The target is a cytoplasmic protein from Acidobacteriota.

Target sequence: MIRNADTAKHVSDLMHDIFRRIDESTQLVKKTCSAEEFAAYNKAIGRVLGAVVMDVMEPLYDQNPTLKPDNWD

Starting nanobody (VHH) sequence, numbered sequentially like the target: QVQLQESGGGLVQPGGSLRLSCAASGLISQIILMSWYRQAPGKERELVATTFVASDDTQYADSVKGRFTISRDNAKNTVSLQMNSLKPEDTAVYYCNLWQMRGAGPYRYWGQGTQVTVSS

All structures and binding effects described here are computed predictions, and none has been measured.

The first mutant, R102G, removes a CDR3 side chain that has no lasting contact with the target. It scores about level with the starting design, which is retained. G102 is no more engaged than the arginine, although the backbone of binder A104 gains a hydrogen bond to target H16. The arginine therefore seems to contribute little.

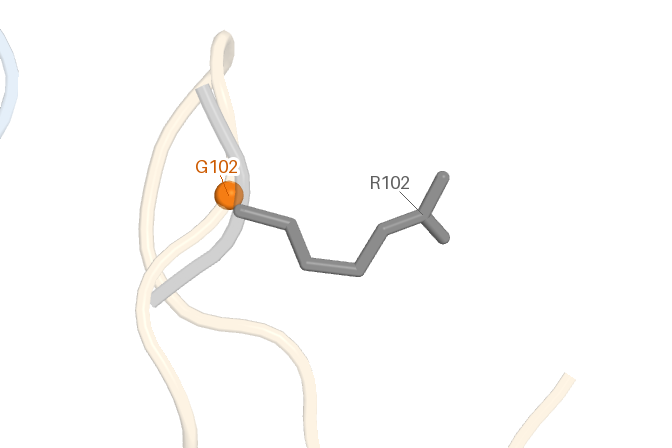
R102G is shown with no target residue near enough to draw; close-ups use gray for the old side chain, orange for the new and blue for the target. Here and below, any dashes link polar atoms that lie close in one sampled model; the text counts only contacts that most of the models share.

L33F enlarges a CDR1 leucine that rests against target M54. The mutation is expected to hurt and is dropped. The phenylalanine cannot be placed with confidence, so a poor fit of its rigid ring is only a possible explanation.

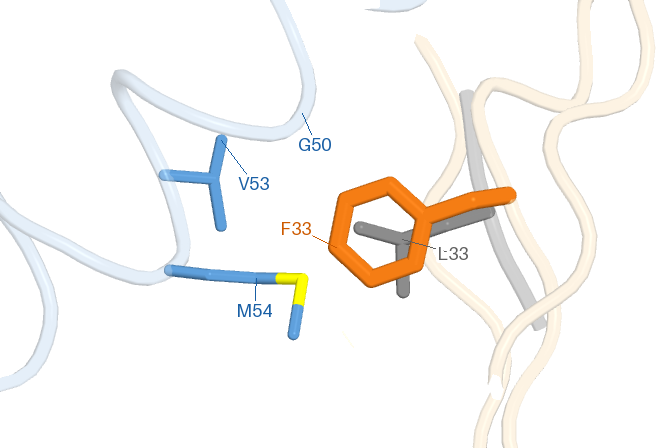
L33F is shown with target G50, V53 and M54.

In CDR2, A54P replaces an alanine that contacts target K43. By the score this mutant is far superior to the start, and it becomes the best design so far. The proline keeps the K43 contact, while binder L33 gains target G50 and V53, and binder T50 reaches target M54. Because proline restricts the backbone, it may hold the loop in a shape that seats neighbouring residues more closely against the target's helical surface.

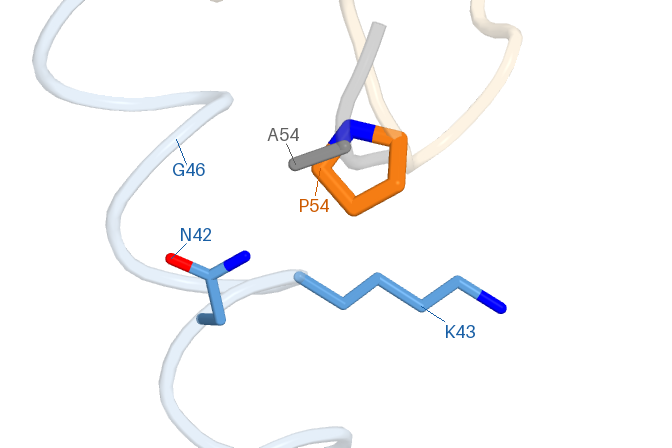
A54P is shown with target N42, K43 and G46.

With A54P in place, W99R puts a positive charge where a CDR3 tryptophan lies against target V53 and W72. It is expected to hurt considerably. The arginine touches both residues and adds a salt bridge to target E58, and other binder residues gain contacts too. These additions apparently cannot make up for placing a charged group where an aromatic ring covered nonpolar surface.

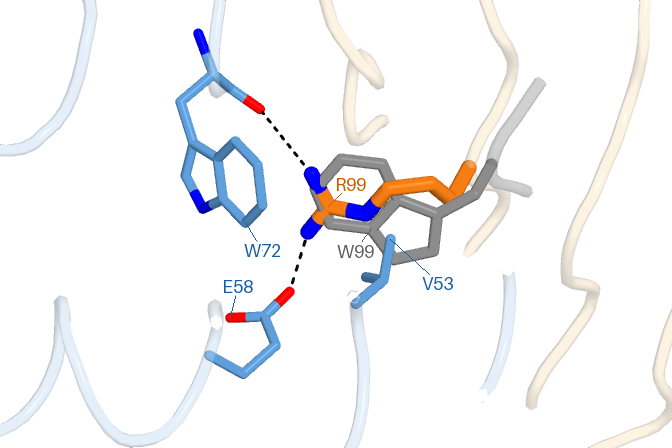
W99R is shown with target V53, E58 and W72.

T50N exchanges the CDR2 threonine that touches target M54 for another small polar residue. The score hardly moves, and threonine stays. The asparagine still meets M54, while binder F52 loses its contact with that methionine, a loss that seems tolerable.

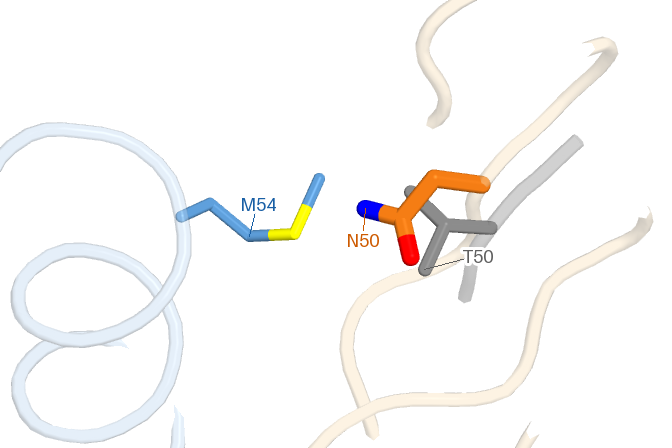
T50N is shown with target M54.

T50I offers target M54 a larger, hydrophobic neighbour in place of the same threonine. The result is inferior by the score to the best design so far. The isoleucine only grazes M54, binder F52 loses that residue, and binder L33 loses target G50 and V53. The added bulk may undo the closer seating that came with A54P.

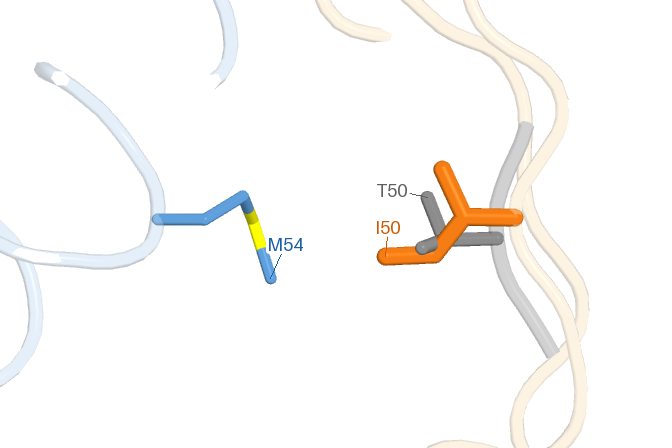
T50I is shown with target M54.

P54K substitutes a long, flexible lysine for the proline resting on target K43. A large drop in the score follows, so proline is kept. The lysine lies against target N42 and G46 instead. Despite some gains elsewhere, binder L33 again loses target G50 and V53, and binder A104 leaves target R20. Lost backbone restraint is a plausible cause, perhaps compounded by a positive charge near K43.

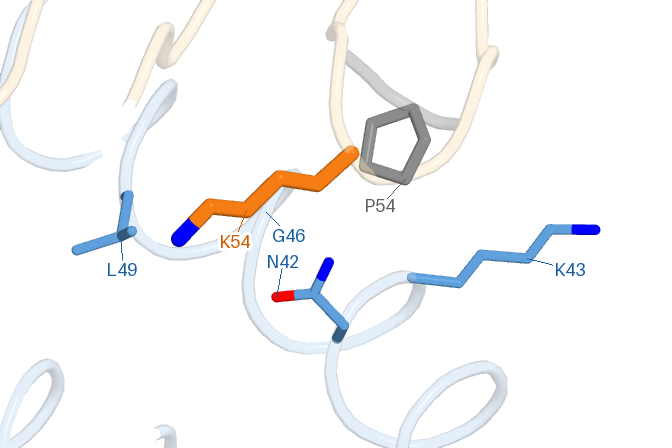
P54K is shown with target N42, K43, G46 and L49.

I32V trims one carbon from a CDR1 isoleucine in contact with target L49. This mutation is expected to hurt. Valine still reaches L49, and the CDR3 loop gains some contacts while its A104 loses target R20. These mixed changes do not explain the result, though the smaller side chain may fill the hydrophobic site less well.

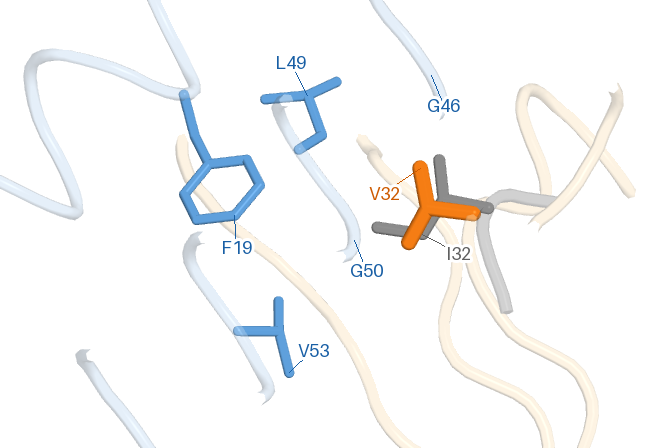
I32V is shown with target F19, G46, L49, G50 and V53.

In CDR3, M101F replaces a methionine lying on target F19 and L49. The mutant is superior by the score, making A54P+M101F the best design so far. The ring keeps both contacts and extends to target I22 and D23. Further along the loop, the backbone of binder G103 forms hydrogen bonds to the target's R20 backbone and to D23, and the backbone of binder A104 bonds to target H16. The benefit may come as much from this loop placement as from the ring itself.

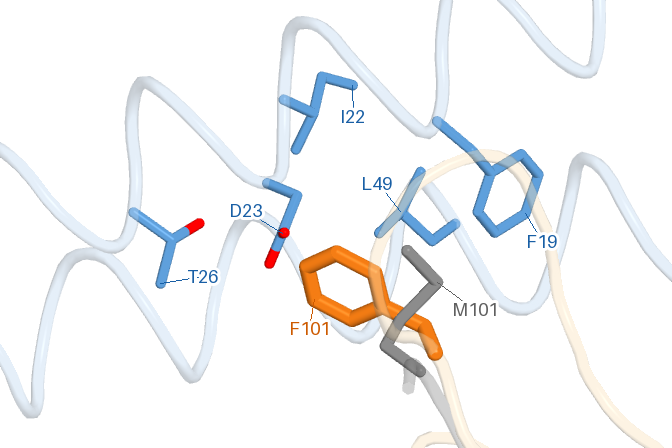
M101F is shown with target F19, I22, D23, T26 and L49.

W99F puts a smaller aromatic residue in place of the tryptophan on target V53 and W72. It is expected to help and is carried forward, giving A54P+W99F+M101F. Phenylalanine preserves both contacts. Binder Y37 and Q30 gain hydrogen bonds to target E58 and N42, respectively, and binder I32 regains target F19, although binder F52 loses target M54 and binder F101 loses target I22. The compact ring probably maintains nonpolar cover while leaving room for Y37 to meet E58.

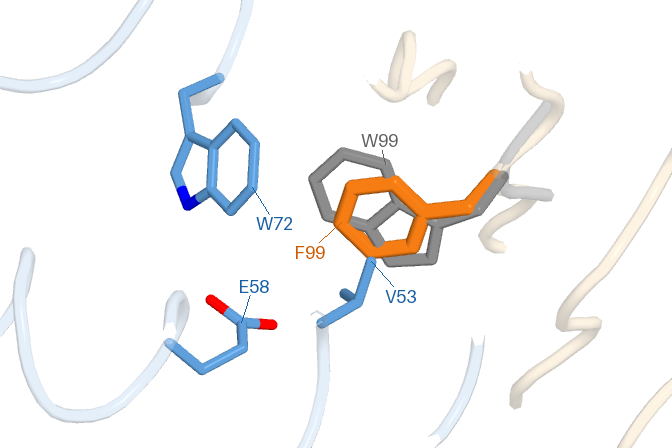
W99F is shown with target V53, E58 and W72.

A104G removes the methyl group from a CDR3 residue whose backbone bonds to target H16. By the score, the mutant is far inferior to the best design so far. The glycine bonds to the backbone of target R20 instead, and binder G103 loses its bonds to target R20 and D23. Three consecutive glycines now occupy the loop, and their flexibility likely lets it slip into a less favorable arrangement.

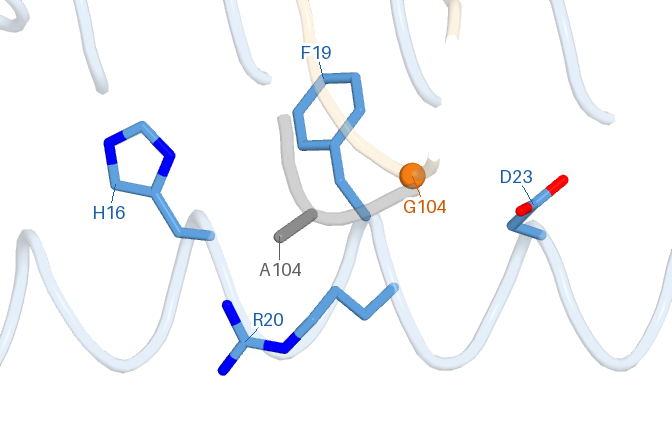
A104G is shown with target H16, F19, R20 and D23.

R108F replaces the CDR3 arginine that forms a salt bridge with target E58 and leans on target W72. The mutation is expected to hurt greatly. No reliable position emerges for the new ring, so its contacts are unknown, but phenylalanine cannot supply the charge that paired with E58.

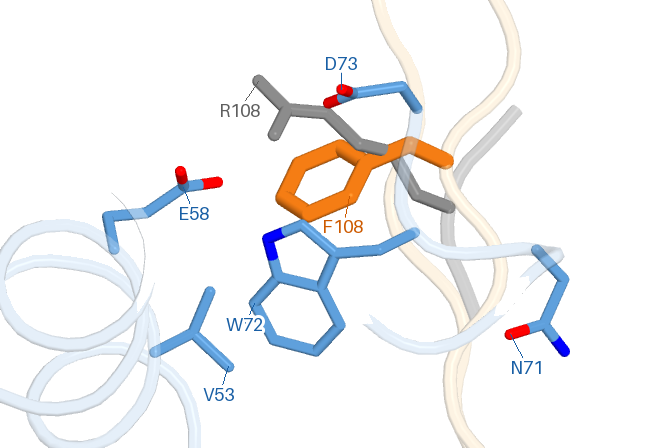
R108F is shown with target V53, E58, N71, W72 and D73.

F101S swaps the ring that contacts target F19, D23 and L49 for a small polar side chain. The score is essentially unchanged, and phenylalanine remains. Serine touches only F19, yet the loop's backbone hydrogen bonds persist. This suggests that, at least with W99F present, loop placement matters more than broad side-chain contact at binder position 101.

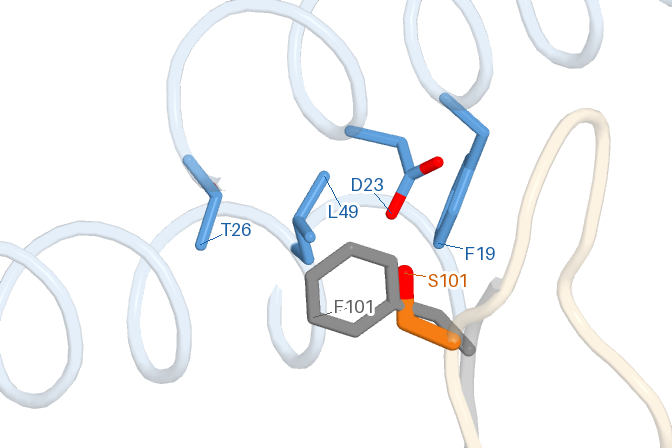
F101S is shown with target F19, D23, T26 and L49.

Q30N shortens the CDR1 glutamine that hydrogen bonds to target N42. It is expected neither to help nor to hurt and is not adopted. Asparagine only brushes N42, so that hydrogen bond appears dispensable.

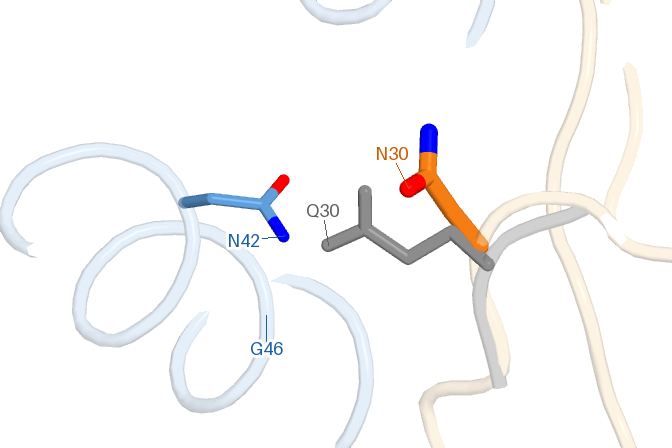
Q30N is shown with target N42 and G46.

T50W introduces a large ring at the CDR2 threonine, which by now makes only marginal contact with target M54. The score marks this mutant as inferior. Tryptophan does lie against M54, and binder F101 recovers target I22, so the contacts do not account for the decline. Together with T50I, the result suggests that larger hydrophobic residues suit this position poorly.

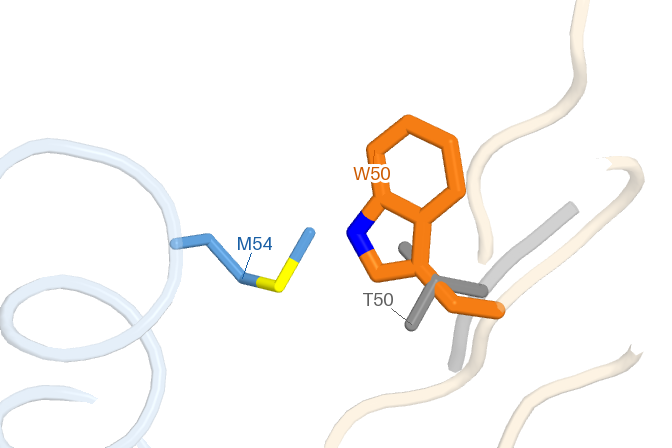
T50W is shown with target M54.

R108S places a small polar residue at the arginine that engages target E58 and W72. The change is expected to hurt. Serine touches W72 and bonds to its backbone, but the salt bridge disappears, as does the bond from binder Y37 to E58. Depriving the glutamate of both partners probably outweighs the new bond.

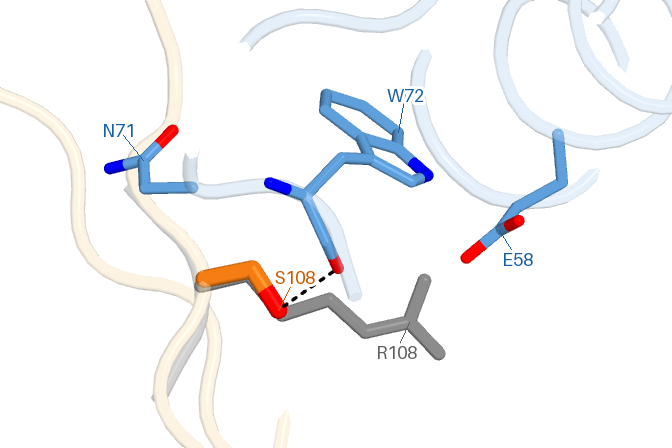
R108S is shown with target E58, N71 and W72.

Q30T puts a short, branched residue in place of the glutamine bonded to target N42. The mutant is inferior by the score, and glutamine is retained. Threonine scarcely reaches N42, but the same is true of the tolerated asparagine, so the lost bond is not a sufficient explanation. Branching next to the backbone may suit CDR1 less well.

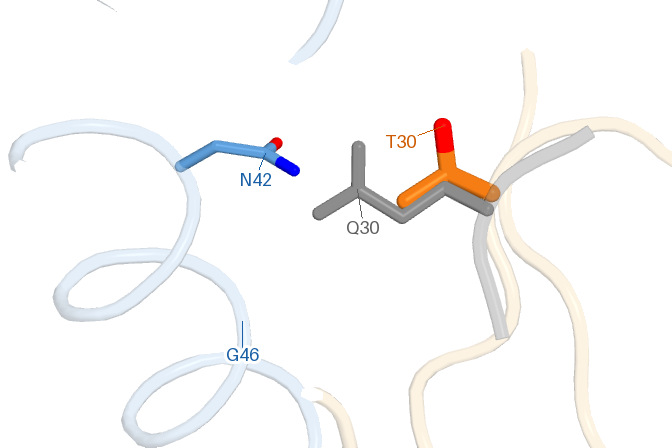
Q30T is shown with target N42 and G46.

The best design overall is A54P+W99F+M101F, which is far superior to the start by the score and has a confidently predicted interface.

Final sequence: QVQLQESGGGLVQPGGSLRLSCAASGLISQIILMSWYRQAPGKERELVATTFVPSDDTQYADSVKGRFTISRDNAKNTVSLQMNSLKPEDTAVYYCNLFQFRGAGPYRYWGQGTQVTVSS

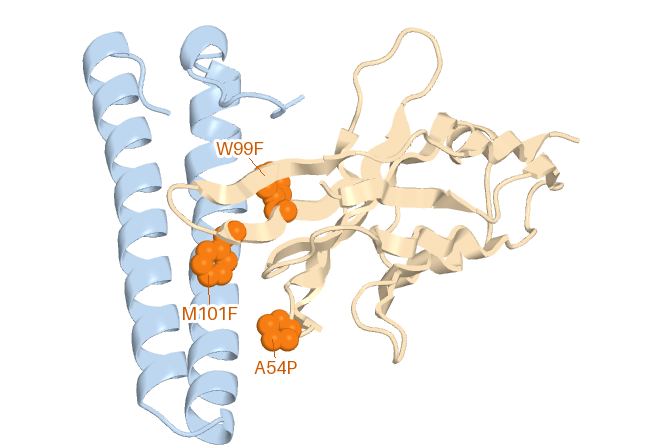
The final complex is shown with the target in pale blue, the binder in pale orange and the side chains that differ from the start as orange spheres.

For this target, the predictions favor a binder that covers the nonpolar surface formed by target F19, L49, V53, M54 and W72 with well-fitted hydrophobic residues, here binder I32, L33, F99, F101 and P106. Isoleucine is preferred to valine at binder position 32, leucine to phenylalanine at 33, and phenylalanine to tryptophan and especially arginine at 99. At 101, phenylalanine improves on methionine, although serine does about as well in the final background. Around this surface, the predictions favor keeping binder R108 paired with target E58, supported by binder Y37. Binder D57 also forms a modelled salt bridge with target R47, though its importance is untested.

Loop shape appears to matter as much as side-chain contact. The predictions favor proline at binder position 54, alanine at 104, a small polar residue at 50 and an amide side chain at 30. They disfavor lysine at 54, glycine at 104, hydrophobic bulk at 50 and removal of the charge at 108.